Student: Which surface of the target does this nanobody cover?

The target, a NIPSNAP domain-containing protein from Paenibacillaceae: MKGRGAMFKCFVEYRIASEHCSAYTQWMKARLVDNPHVHLYEGTEQPGLYVEVWEAATEGAAEQMKKERCDERSAWHEMTCWVPGGPSKVHAWIFRAV

The starting nanobody: EVKLVESGGGLVQPGGSLRLSCAASGSLDSFKIVGWYRQTPGKQRDLVADINKKGRAYYGDSVKGRFTISRDNTKNTVYLQMNSLKPEDTAVYYCYGFGSTNTLYWGQGTQVTVSS

A model of the two together, with the target as the first chain:
């Protein structure tokens, strides 16, 4: 299979309570080191709103990333203690590049 | 623009090692991330490992500790050192790269077979 294909992205959005942002940032920085396909953004006019962008080369990989990112048994689940409203307020969607 | 060509696959016994190479016809610097997916018949391609321009690497859980990905920008080549190979590592391994826009490149694939 040569040539170009469409990439997929999994977007993960949540808020971090202001009193937890320092702990969250430190925790997340360490995780980003080992996850080069993940990029983190904070809202420019919405402090504490974060979006993770997970890049995948196939839809199946994006689906697995979303599943693992949101699994309560994964190490990722630890950050939900900093999210107002808990794990149900971590939202994820998969998009295909057009 | 850039073409990716894999080499280094083959037949190896369990516990053995192989080193895969992925040569880019252009500059690896055109990719924000390069790496390897693998595919067994009838299944989707799974992410094995990838590495960004700064040398930060990801490894899938099934290969962490056994595989090492590296890149050599002067040779425009990405390497996957595969140690302690298991039968479940048998697959076609595809080099891939994400450009700075929504552009995805694939190599042709190289077969790795781990069998006693």

Tutor: It covers the target's loops around G5, P36 and A57, plus strand residue E55 and helical V33 and A61. Both chains are numbered sequentially, without antibody numbering. All structures and binding effects here are computed, and none has been tested experimentally.

Student: Would A57L, in the binder's CDR2, make it better?

Tutor: Probably not; it looks far worse. The alanine only grazes the target's V33, D34 and P36, and leucine leaves no reliable pose. It may be too bulky.

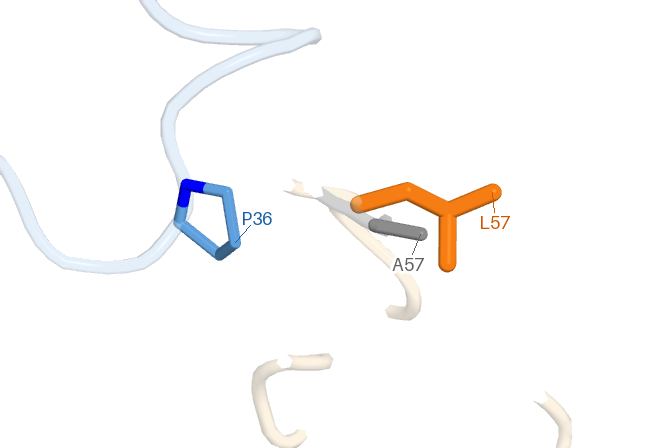
A57L overlaid on the earlier pose near P36, with the old side chain gray, the new orange and target residues blue. In every panel, a dashed line is a polar contact in that particular model; the description keeps to bonds found in a majority of the models.

Student: What is the expected effect of D50Q in CDR2 with N102Y in CDR3?

Tutor: Much weaker predicted binding. D50 sits loosely by the target's P36 and H37, and N102 by its G5, M7 and K9. The variant finds no dependable placement, and either mutation could be responsible.

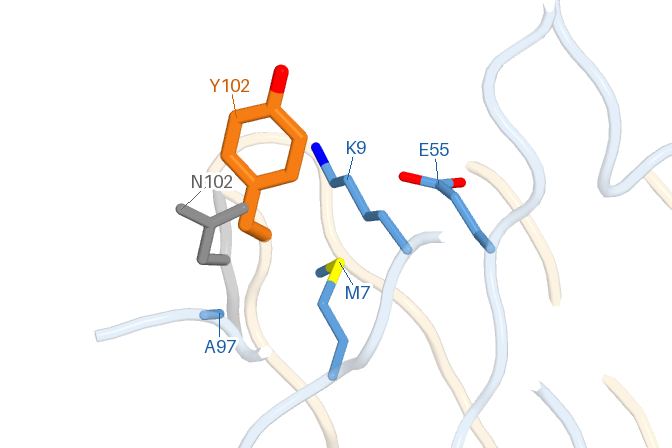
N102Y overlaid on the earlier pose near target M7, K9, E55 and A97.

Student: Would N102D alone make binding worse or better?

Tutor: Far better, by prediction, so it becomes the running best. Loose contact gives way to packing against the target's M7 and a salt bridge with K9, which apparently outweighs the like charge of nearby E55.

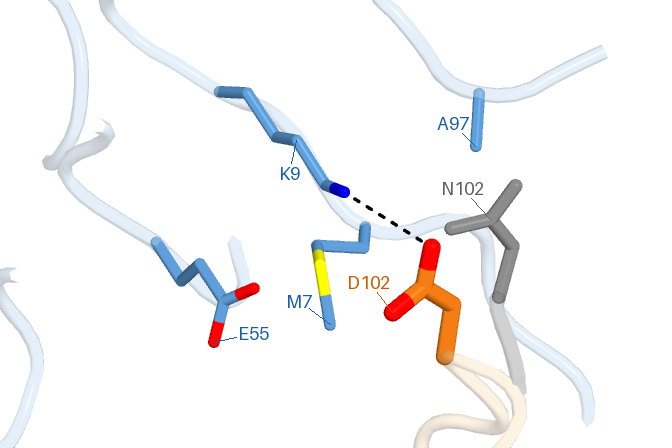
N102D beside target M7, K9, E55 and A97.

Student: If we make D29S, N52L and F98W, do we lose affinity?

Tutor: Yes, predicted affinity falls sharply, with no credible pose. D29 in CDR1 has no lasting contact, N52 in CDR2 rests on the target's P36, and F98 in CDR3 on its M7, E55, A56 and A57. Tryptophan might crowd that patch, but it isn't tested alone.

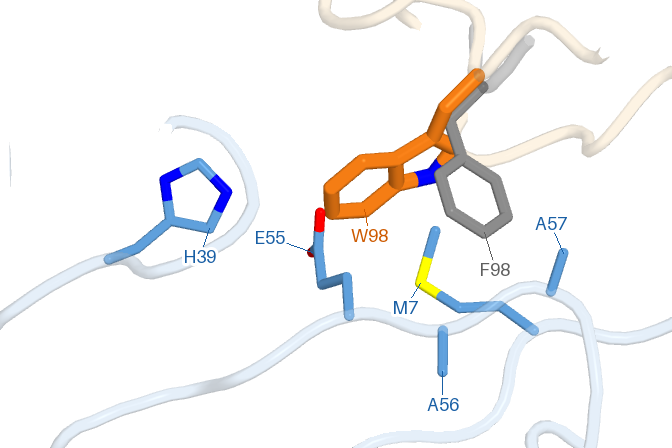
F98W overlaid on the earlier pose near target M7, H39, E55, A56 and A57.

Student: Would D50F, F98L and Y105T improve the binder?

Tutor: Probably not; it looks far worse and has no settled pose. D50 now hydrogen-bonds to the target's H37, which phenylalanine cannot mimic, and F98 loses its ring. Y105 in CDR3 has no stable contact to lose.

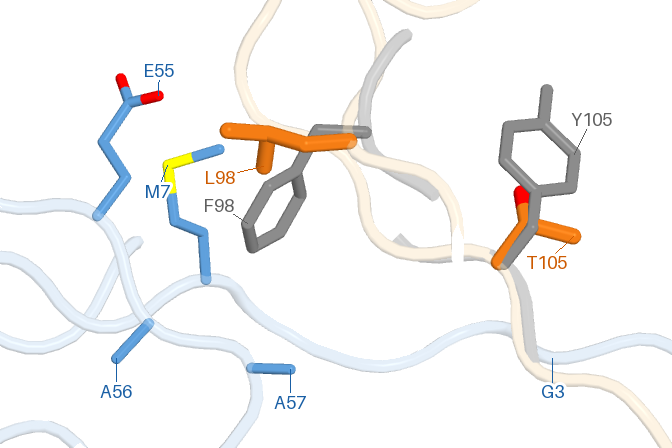
F98L and Y105T overlaid on the earlier pose near target G3, M7, E55, A56 and A57.

Student: What should I expect from I33S in CDR1?

Tutor: It is expected to diminish binding. Isoleucine lies against the target's P36 and H37, whereas serine only brushes its A57. The binder shifts, and framework Y37 moves its hydrogen bond from the backbone of target A57 to G60. A hydrophobic side chain here seems to anchor the pose.

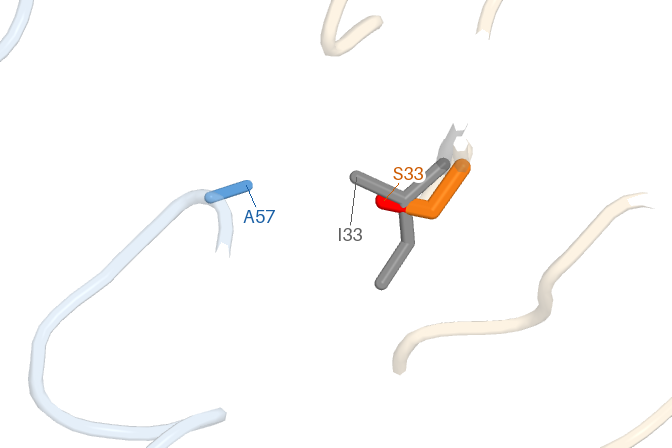
I33S near target A57, with the old binder overlaid on the new pose.

Student: Would I51V in CDR2 with T103E in CDR3 be worse or better?

Tutor: Better in the model, and both carry forward. I51 skims the target's P36, but V51 has no persistent contact, nor does either residue at 103. The contacts don't explain this gain.

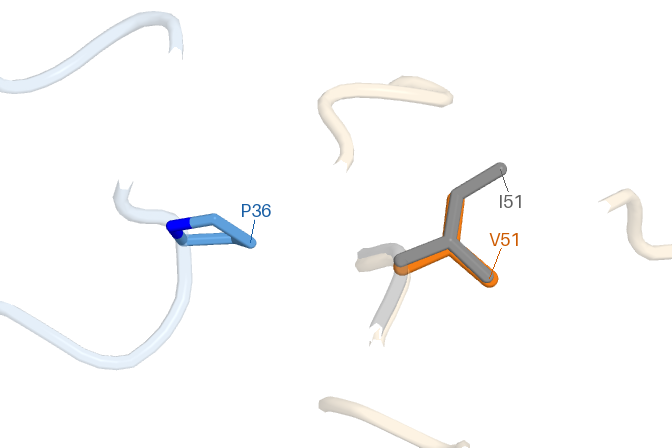
I51V near target P36.

Student: Do we lose affinity with I33L, G99T and L104T?

Tutor: No, we are predicted to gain it, making this the running best. L33 keeps the packing on target P36 and H37, and CDR3 position 99 stays out of contact. T104, also in CDR3, retains leucine's packing on target G5 and A57, adding hydrogen bonds to the backbones of G5 and A6. Binder Y105 now leans on target R4, though binder E1 loses a salt bridge with K2. The hydrogen bonds plausibly help, but no mutation can take sole credit.

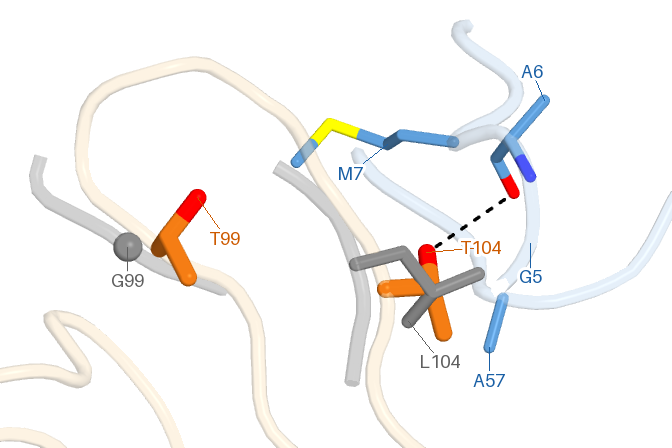
L104T and G99T near target G5, A6, M7 and A57.

Student: Would N52V, D102T and Y105E make it better?

Tutor: Probably not; it looks far worse, with no trustworthy pose. The original residues touch the target's P36, M7 and R4, respectively. Threonine also lacks the charge to pair with target K9, one possible cause.

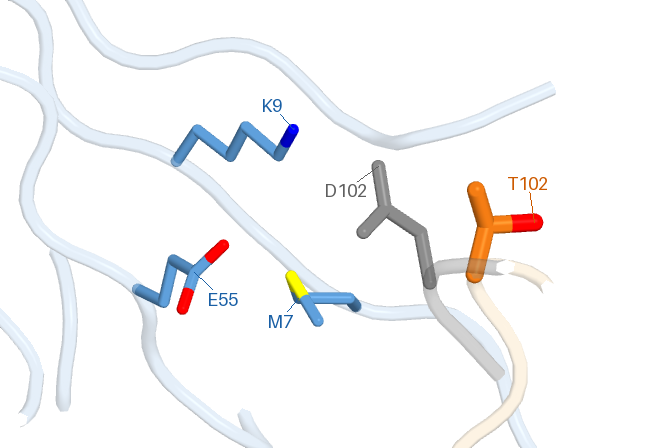
D102T overlaid on the earlier pose near target M7, K9 and E55.

Student: What is the expected effect of F98M?

Tutor: Weaker predicted binding. Methionine reaches the same target residues, and binder D102 gains a backbone hydrogen bond with M7, but binder T104 loses its packing on G5 and bond to A6. The rigid ring may support the loop better.

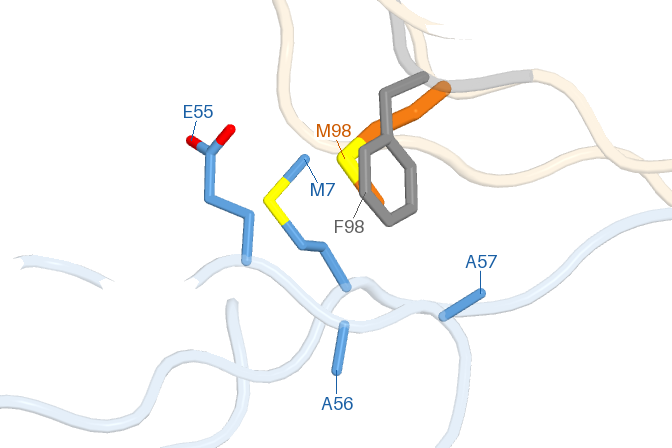
F98M against target M7, E55, A56 and A57.

Student: Would L33A, D50E and F98P be worse or better?

Tutor: Far worse, as modelled. A33 lets go of the target's P36 and H37, E50 loses the hydrogen bond to H37, and P98 retains only M7. The binder's T104 loosens too.

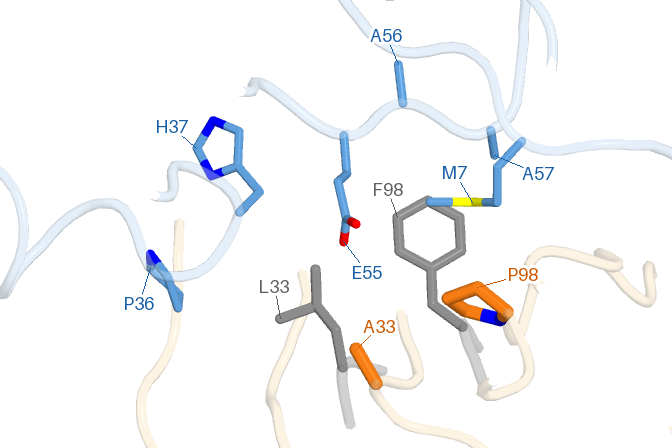
F98P and L33A near target M7, P36, H37, E55, A56 and A57.

Student: Does E103Y cost us affinity?

Tutor: Yes, predicted affinity falls. In the running best, E103 now forms a salt bridge with the target's R4, while tyrosine merely packs there. Neighbouring contacts rearrange, but the lost charge pairing is a likely reason.

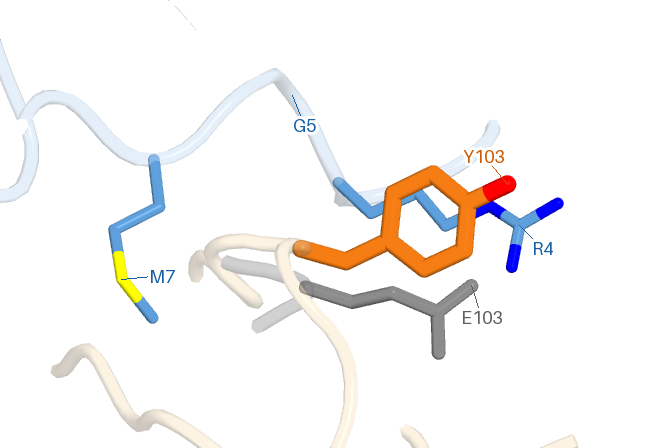
E103Y near target R4, G5 and M7.

Student: Would Y58N in CDR2 with F98L improve things?

Tutor: Probably not; it looks far worse, and no convincing pose emerges. Y58 spans the target's N35, P36 and H37, and F98 the patch around M7. Losing either broad aromatic face could be the cause.

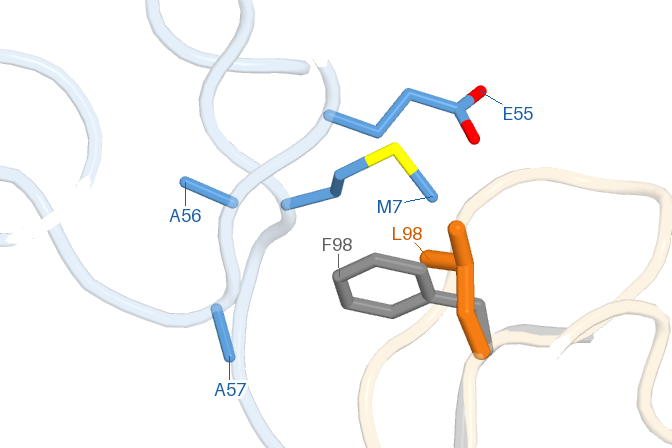
F98L overlaid on the earlier pose near target M7, E55, A56 and A57.

Student: What should I expect from K32Y in CDR1 with T104Q?

Tutor: They are expected to diminish binding greatly. K32's salt bridge with the target's E55 becomes a hydrogen bond. Q104 still touches target A57, but trades the bonds to G5 and A6 for a backbone bond with G3, which binder W106 loses. Either change could matter.

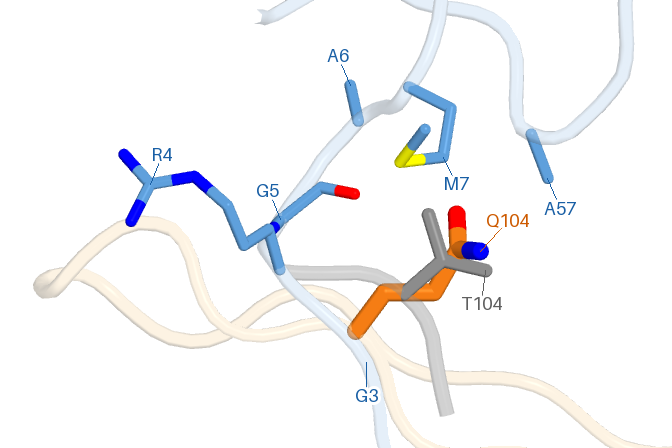
T104Q near target G3, R4, G5, A6, M7 and A57.

Student: Would N52D be worse or better?

Tutor: Neither, by prediction, so N52 stays. The two similarly shaped residues both rest on the target's P36, suggesting the added charge matters little there.

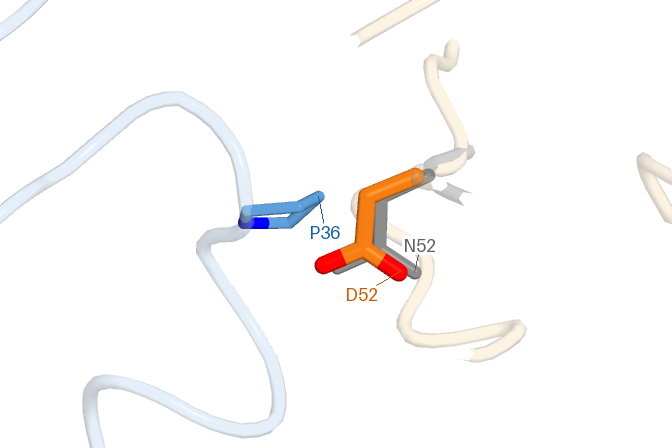
N52D beside target P36.

Student: If we make L33P, do we lose affinity?

Tutor: Yes, predicted affinity drops steeply. Proline loses the target's H37 and hardly reaches P36, and binder T104 comes off target G5. Like serine, it probably fills too little space, and it may strain the backbone.

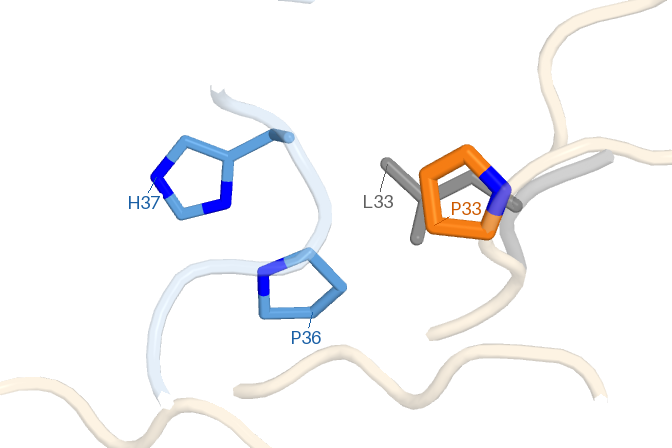
L33P near target P36 and H37.

Student: Would D50N, D102Y and Y105L make the binder better?

Tutor: Probably not; it looks far worse, without a reliable pose. These mutations replace the binder's partners for target H37, K9 and R4 and remove two negative charges, so the cause can't be singled out.

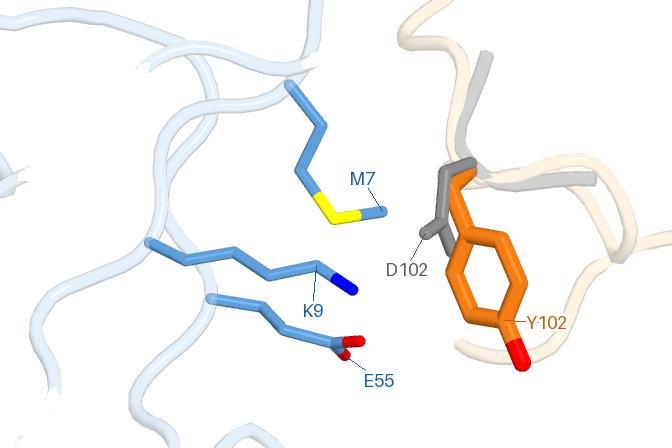
D102Y overlaid on the earlier pose near target M7, K9 and E55.

Student: Which design is best overall?

Tutor: The one carrying I33L, I51V, G99T, N102D, T103E and L104T. Its predicted binding is far better than the start's, with a confidently modelled interface.

Its sequence: EVKLVESGGGLVQPGGSLRLSCAASGSLDSFKLVGWYRQTPGKQRDLVADVNKKGRAYYGDSVKGRFTISRDNTKNTVYLQMNSLKPEDTAVYYCYGFTSTDETYWGQGTQVTVSS

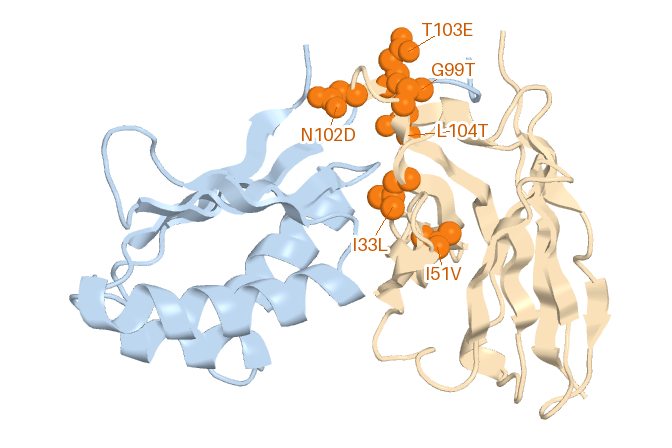
The final complex, with the target pale blue, the binder pale orange and side chains differing from the start as orange spheres.

Student: What does this target want from a binder?

Tutor: The predictions favor complementary charges: binder D102 for target K9, the clearest single gain, E103 for R4 and, less certainly, K32 for E55. They favor leucine or isoleucine at binder position 33 against the target's P36 and H37, and phenylalanine at 98 over its M7 to A57 patch.

With less direct evidence, they support keeping binder D50 and Y58 at target H37, T104 along the backbone of G5 and A6, and framework Y37 and W106 around target A57. In the binder, they argue against serine or proline at 33, replacing the ring at 98, removing the acids at 102 and 103, and leucine at 57.